Minibinder variants against UPF0248 protein H5T46_05130

Target, UPF0248 protein H5T46_05130: MIKSKNPRDIINEIKWRGLSLEDCEIVYLHRGAPGDRKVVRATEVEKIEGGFMLIGGTMIPFHRILEIRFKGETVFERRRA

Starting minibinder: NWFLNMSRKALVIYFKDAIEQAGLDIPPGASLREAARLMLNFVKVNEPELVFSEAEEEEMLKRLEKVYEVVKKILAQ

Computed backbone of the complex, before any changes:
């Protein structure tokens, strides 16, 4: 059901369609966390500005995003070799 | 195209993070233009839906040369 293919557009689509941000999980690179990963719900994204999302007062670049899930289904996964 | 509208300060932060965290590899001997091309390619690979005209690409490459001068200096610490 989510039509967008990249992280910025997926988050914006959920917002403008009035879908539940609580159903959206974002997995991103976070040095120091277990496995160097952190999972947040899209409700924690305060703002999108340029190539960044603002989470907890921290500007996180979109290229850090590894995976986005919506209602438990992966809707974005970053390809890595 | 949001990438074209990013400030120099934002681009410095973005590409410092790309080098440190996201696998952007710029050889130590690369010219500024070579580095700028690698940086632009990184964006195209990671954000394939962004569209650039020839004029937009050239303007962005000029900007990225200057961004890399700053990033290189910061990383040399």
């Amino acid at each position: 059901m989510i039509k967008s293919k990249n992280p910025r557009d997926i988050i914006n689509e959920i917002k403008w369609r009035g879908l539940s941000l609580e159903d959206c999980e974002i997995v991103y690179l976070h040095r120091g966390a277990p496995g160097d990963r952190k999972v947040v719900r899209a409700t924690e994204v305060e703002k999108i500005e340029g190539g960044f999302m603002l989470i907890g007062g921290t500007m996180i670049p979109f290229h850090r995003i590894l995976e986005i899930r919506f209602k438990g289904e992966t809707v974005f996964e970053r390809r890595r070799a | 195209n949001w990438f074209l509208n990013m400030s120099r300060k934002a681009l410095v932060i973005y590409f410092k993070d790309a080098i440190e965290q996201a696998g952007l590899d710029i050889p130590p001997g690369a010219s500024l233009r070579e580095a700028a091309r690698l940086m632009l390619n990184f964006v195209k690979v990671n954000e394939p839906e962004l569209v650039f005209s020839e004029a937009e690409e050239e303007e962005m490459l000029k900007r990225l040369e200057k961004v890399y001068e700053v990033v290189k200096k910061i990383l040399a610490q």

All structures and binding effects described here were predicted by computation, not measured in a laboratory.

Variant 1. Under the combination D17E, F42V, N46L and E49D, interaction with the target was predicted to be strongly disfavoured relative to the starting design, which remained the baseline. In that design, binder D17 on helix 1 lay against target P61, hydrogen-bonded to H63 and formed a salt bridge with R64. Binder F42 touched target H63, while binder N46 and E49 hydrogen-bonded to target R78 and N6, respectively. The variant could not be placed reliably on the target, and no single mutation could be blamed.

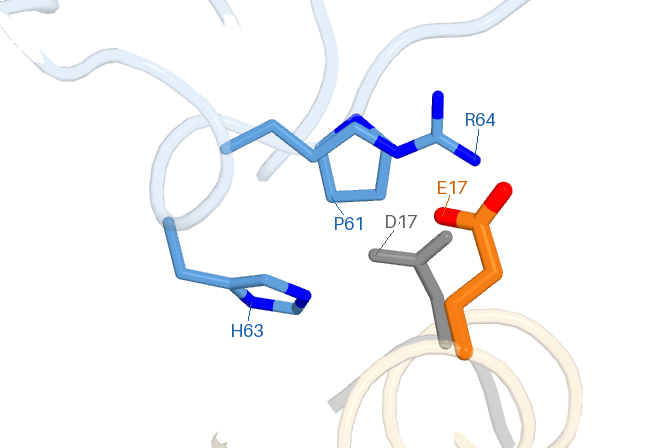
D17E overlaid on the earlier design's pose near target P61, H63 and R64, with the old side chain gray, the new one orange and target residues blue. In every panel, a dashed line is a polar contact in that particular model; only those that persist from model to model count as bonds in the text.

Variant 2. A22G weakened predicted binding to the target and was not kept. Binder A22, in the loop after helix 1, had rested against target H63, whereas glycine made no lasting contact. Binder Y14, D17 and A18 each gained a contact with that histidine, apparently too little to offset the missing methyl group or a more flexible backbone in this sequence.

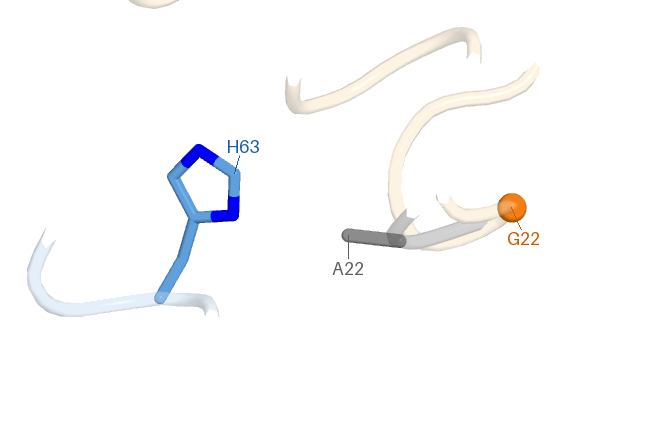
A22G in the binder, beside target H63.

Variant 3. The predicted consequence of Q21E was preserved binding, and the baseline stayed as it was. Binder Q21 on helix 1 had only grazed target L29, R31 and R64. Glutamate settled against target R31 and formed a salt bridge with it, while binder Y14 gained contact with target G51. The charges were complementary, but the cost of drawing them out of water may have cancelled the benefit.

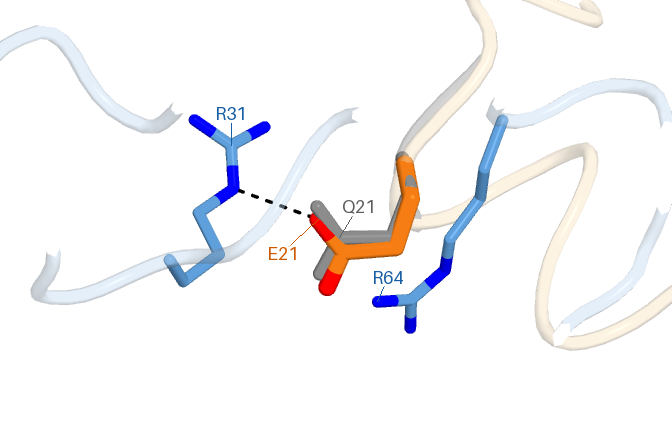
Q21E in the binder, with target R31 and R64.

Variant 4. With A10K, Q21E, L32P and V45R, computed binding came out stronger than for the baseline, and all four mutations were carried forward. On helix 1, binder A10 had scarcely reached target F52, whereas the longer lysine lay against the ring and formed a salt bridge with target E49. Binder E21 paired with target R31 and touched R64. Binder positions 32 and 45 on helix 2 made no persistent target contact before or after, and binder W2 moved from target R8 to F62. The new charge pairs offered a plausible explanation, but Q21E alone had been neutral and none of the other mutations was isolated.

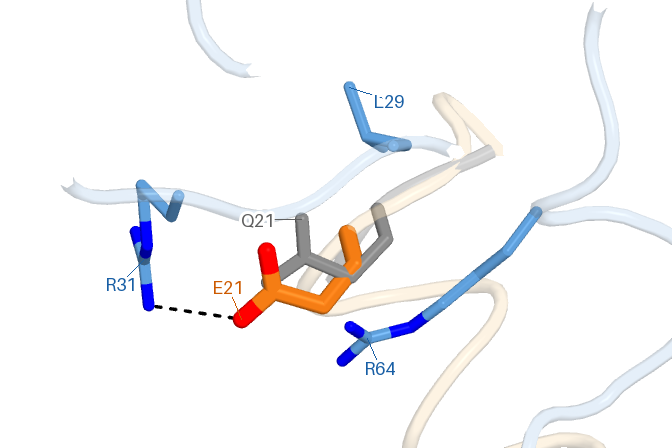
Q21E in the binder, with target L29, R31 and R64.

Variant 5. In silico, A22G lowered affinity for the target relative to the new baseline and was set aside. Removing the methyl group again cost binder position 22 its contact with target H63. Binder D17 gained packing against that histidine, but the backbone hydrogen bond from binder A18 to it disappeared. In this setting, alanine may have helped hold the end of helix 1 against the target.

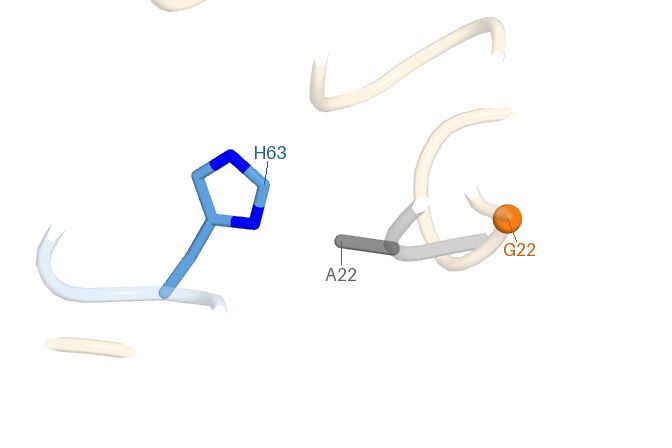
Target H63 and the binder mutation A22G.

Variant 6. Under E21Y, A22P, R45Y and E49I together, the modelled interaction was heavily disfavoured, so the baseline was retained. Binder Y21 spread across target L29, R31 and R64 but had no charge to sustain the salt bridge. Binder P22 gave up target H63 and merely brushed R31, while binder Y45 made only glancing contact with target R78 and R79. Binder I49 lost the hydrogen bond to target N6 and hardly reached D9. Lost polar contacts and the backbone restriction of proline were both possible causes.

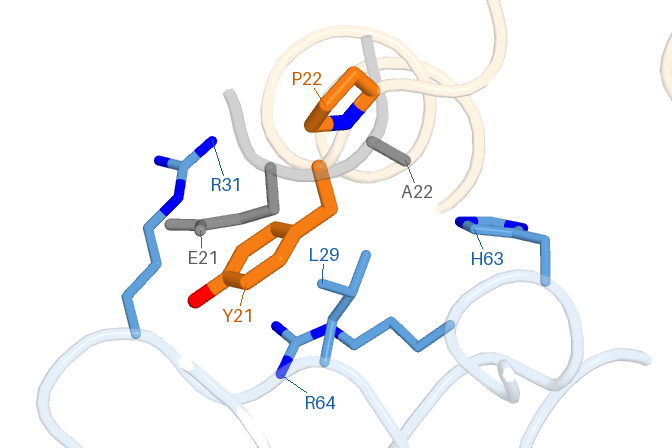
E21Y and A22P in the binder, with target L29, R31, H63 and R64.

Variant 7. I13E weakened modelled binding and was dropped. Binder I13 on helix 1 had packed against target F52. Glutamate still reached the ring, but a carboxylate was probably a poorer partner for it than a branched hydrocarbon. The salt bridge between binder K10 and target E49 also disappeared, as did the contact between binder E21 and target R64, suggesting that the disturbance extended along the helix.

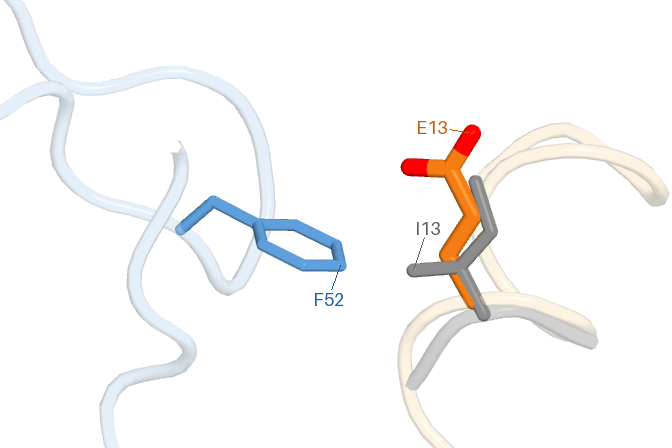
I13E in the binder, beside target F52.

Variant 8. The computed consequence of F42L was weakened binding, and phenylalanine was retained. Binder F42 had reached from helix 2 to target H63, whereas leucine made no stable target contact. The backbone hydrogen bond from binder A18 to that histidine was lost too. Hydrophobic character alone seemed insufficient here, with the reach or flat face of the aromatic ring probably needed to meet the histidine.

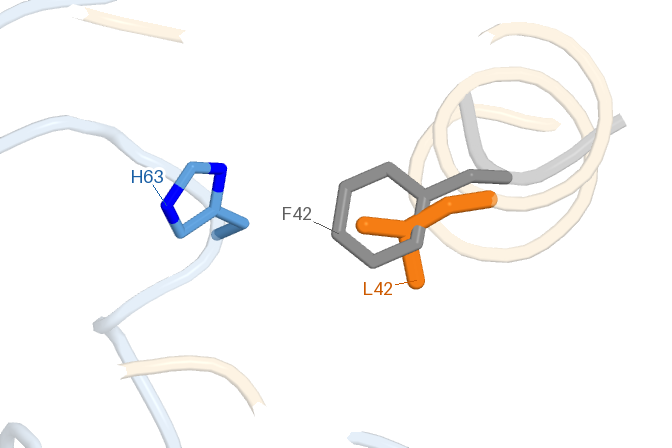
F42L in the binder, beside target H63.

Variant 9. With Y14F, D17N, A18K and E21Q, predicted binding came out far weaker than for the baseline, and none was kept. Binder Y14 had lain against target F52, P61 and H63, and binder A18 had sat against the same histidine. Binder D17 and E21 had formed salt bridges with target R64 and R31. No dependable binding arrangement emerged, leaving the new contacts unknown. Neutralising both acids while adding a lysine plausibly made helix 1 a poor match for this arginine-bearing patch.

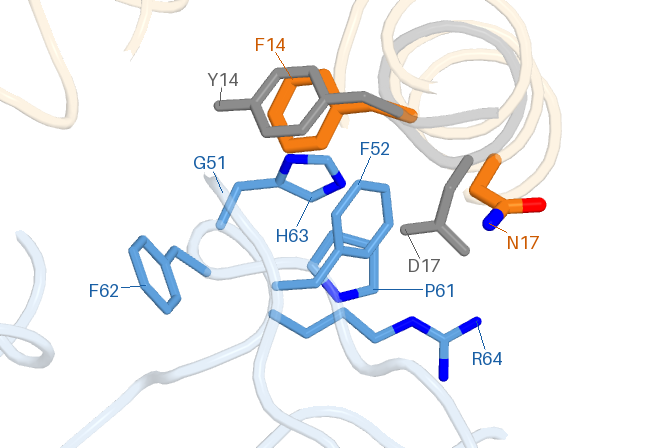
Y14F and D17N overlaid on the earlier design's pose, with target F52, P61, H63 and R64 among the residues drawn.

Variant 10. In silico, Y14A, D17Q, R45K and N46K together lowered affinity sharply and were discarded. The mutations removed the ring of binder Y14 and the charge that binder D17 had offered to target R64. They also put a lysine where binder N46 had touched and hydrogen-bonded to target R78, possibly bringing like charges together. Binder R45 had held no regular target contact. The modelled complex was too uncertain to show new contacts, and the effects could not be separated.

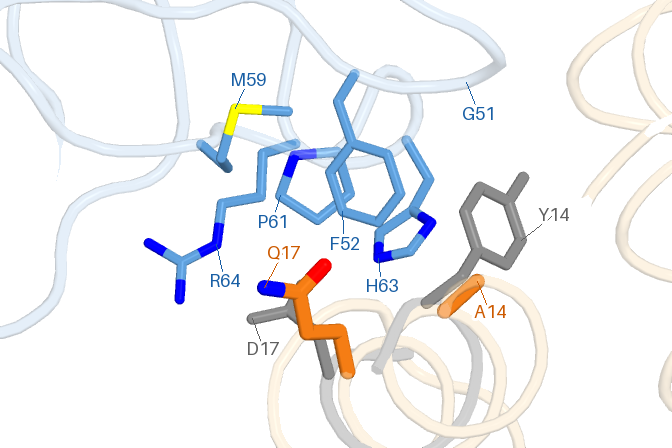
Y14A and D17Q overlaid on the earlier design's pose, with target G51, F52, M59, P61, H63 and R64.

Variant 11. Under the Y14F variant, interaction with the target was predicted to be essentially unaffected, and the baseline kept its tyrosine. Phenylalanine preserved the contacts with target F52, P61 and H63 and added G51. Elsewhere, binder M6 gained target G50, and binder E21 lost its packing against target R64. The ring, rather than the hydroxyl, appeared to do the work at position 14, so Y14F alone was unlikely to account for variant 9.

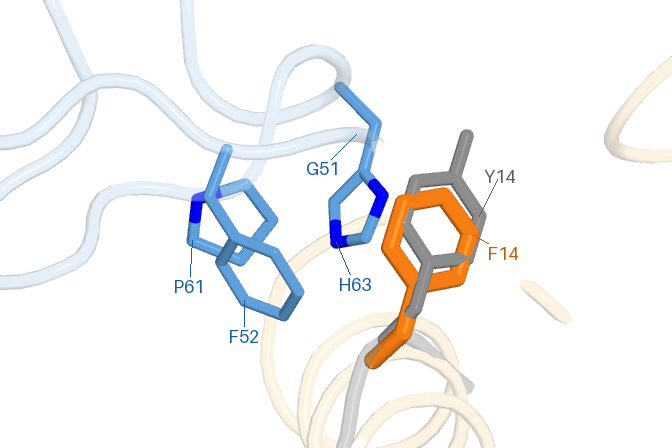
Y14F in the binder, with target G51, F52, P61 and H63.

Variant 12. I13Y, A18V, E21Q and E49I greatly weakened predicted binding and were not adopted. In the baseline, binder I13 met target F52, binder A18 met target H63, binder E21 paired with target R31, and binder E49 hydrogen-bonded to target N6. The variant had no trustworthy placement on the target. Bulkier side chains at positions 13 and 18 might have crowded the interface, while the other two mutations removed charges, but these remained conjectures.

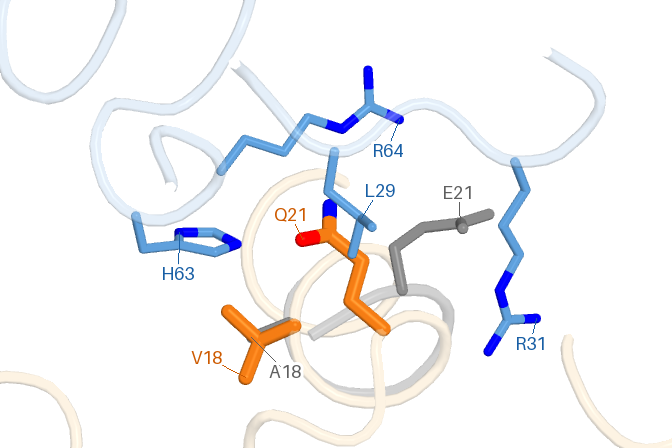
E21Q and A18V in the binder, with target L29, R31, H63 and R64.

Variant 13. The predicted consequence of K10A, E21W, A22S and F42L was much weaker binding, leaving the baseline in place. Binder A10 and W21 could not form the salt bridges to target E49 and R31, and binder L42 again fell short of target H63. New contacts did appear: the tryptophan covered target L29, R31 and D36, and binder S22 hydrogen-bonded to both the backbone and side chain of target H63. They evidently did not compensate. F42L had been unfavourable alone, but its share of this larger loss was unknown.

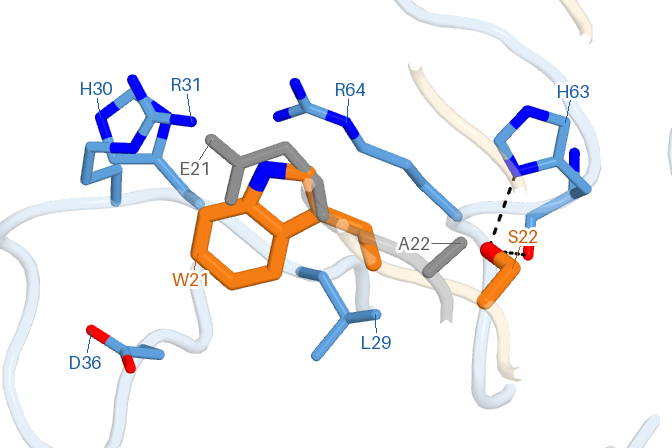
E21W and A22S in the binder, with target L29, H30, R31, D36, H63 and R64.

Variant 14. With E49S, modelled binding came out stronger than for the baseline, and this variant took its place. Binder E49, a loop residue, had hydrogen-bonded to target N6, whereas serine bonded to target D9. Binder E47 took over the bond to N6, and binder W2 returned from target F62 to R8. Binder Y14 exchanged target P61 for G51, and binder K10 lost contact with target F52. A small, neutral hydrogen-bond donor probably suited target D9 better than glutamate, which had lain close to that like charge in the starting design.

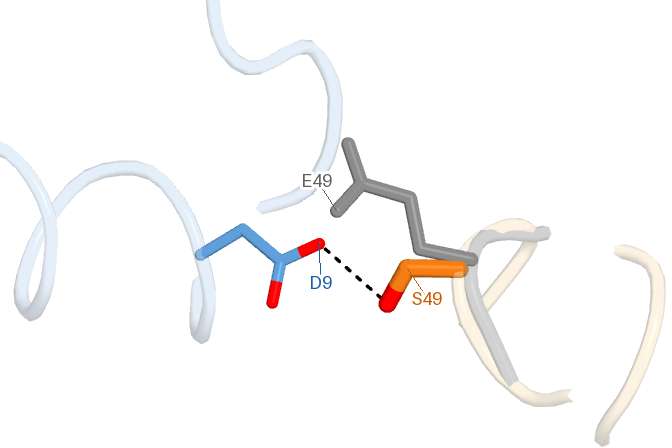
E49S beside target D9, with the old binder overlaid on the new pose.

Variant 15. In silico, A22G raised affinity for the target and was carried into the baseline. Binder position 22 lost its contact with target H63 as before, but this time binder M6 gained packing against target G50 and binder K10 regained target F52. The same mutation had been unfavourable in variants 2 and 5, and only E49S separated this sequence from variant 5. A more flexible loop may have let the adjusted interface settle, although the contacts at position 22 did not explain the reversal.

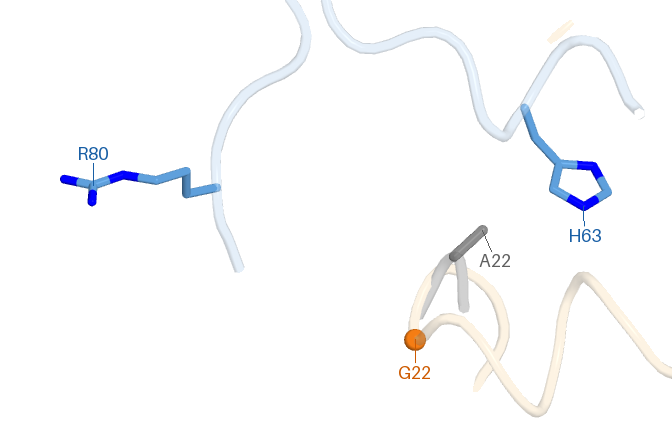
A22G in the binder, with target H63 and R80.

Variant 16. Under the F3L variant, the computed interaction was about the same, and the mutation was not taken up. Neither side chain at binder position 3, in the N-terminal loop, engaged the target consistently. Binder Y14 regained target P61, while binder K10 lost target F52. Binder E47 traded its hydrogen bond to target N6 for a salt bridge with R8 and moved away from D9. These indirect shifts brought no apparent net gain.

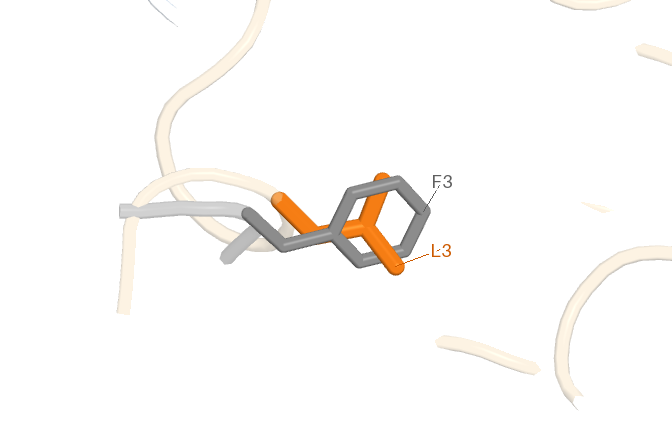
F3L in the binder, with no target residue near enough to be drawn.

Variant 17. E69L left predicted binding essentially unchanged, and the baseline was kept. Binder position 69 on helix 3 made no sustained target contact as either glutamate or leucine, and no contacts changed elsewhere. Its position outside the interface probably explained why so marked a change in chemistry mattered so little.

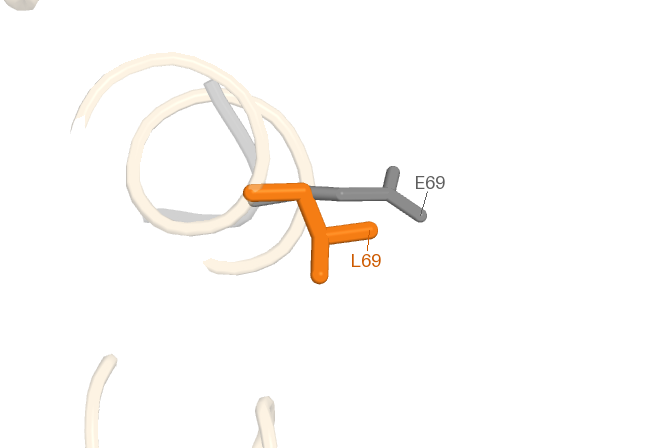
E69L in the binder, with no target residue within drawing range.

Variant 18. The modelled consequence of E47D was weakened binding, so glutamate stayed. Binder E47, in the loop after helix 2, had hydrogen-bonded to target N6 and leaned on R8, despite lying near the like charge of target D9. Aspartate kept the hydrogen bond and the unfavourable neighbour but lost the packing against R8, and binder M6 lost target G50. The extra methylene of glutamate probably supplied useful reach.

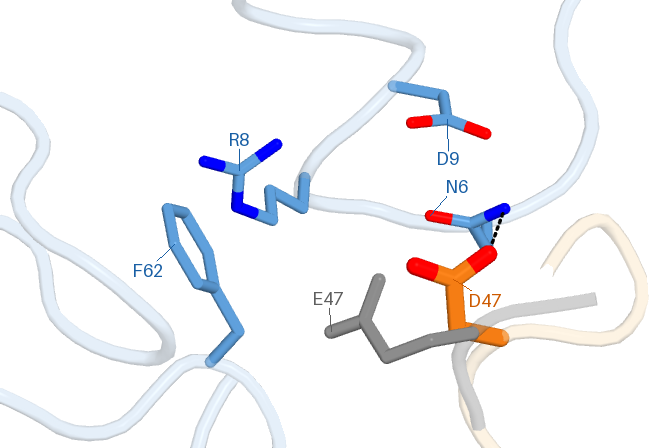
E47D in the binder, with target N6, R8, D9 and F62.

The best design overall was variant 15, carrying A10K, Q21E, A22G, L32P, V45R and E49S. It was predicted to bind far more strongly than the starting design, and its interface was modelled with confidence.

Final sequence: NWFLNMSRKKLVIYFKDAIEEGGLDIPPGASPREAARLMLNFVKRNEPSLVFSEAEEEEMLKRLEKVYEVVKKILAQ

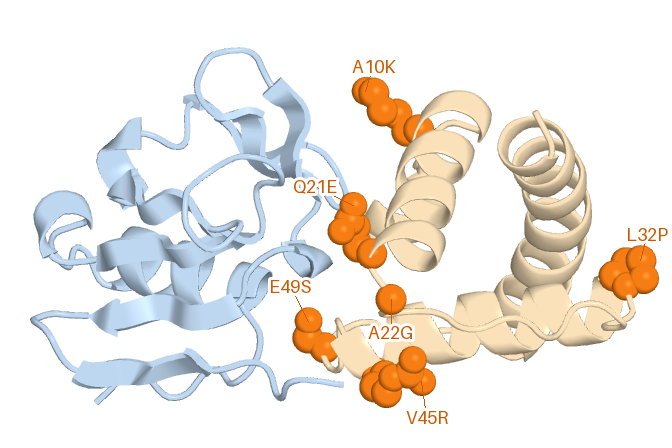
The whole final complex, with the target pale blue, the binder pale orange and the side chains that differ from the start as orange spheres.

Taken together, the predictions favoured nonpolar cover for target G50, G51 and F52, supplied by binder W2, M6, I13 and Y14. Position 13 did better with isoleucine than with an acid, and position 14 accepted either tyrosine or phenylalanine. Around target H63, they favoured an aromatic ring at binder position 42, accompanied by hydrogen bonds from binder D17 and the backbone of the small A18. Glycine at binder position 22 helped only once S49 was present.

The favoured designs also matched charges along helix 1, with binder K10 facing target E49 and binder D17 and E21 facing target R64 and R31, although no one of these pairs was shown to improve predicted binding by itself. At the other polar patch, binder N46 hydrogen-bonded to target R78, and the predictions preferred the longer acid at binder position 47 for target N6 and R8, with serine at binder position 49 for target D9. They argued against shortening binder F42 or E47, placing an acid at position 13, and making combined changes that removed the charge of D17 or E21, even when a large aromatic replacement touched more of the target.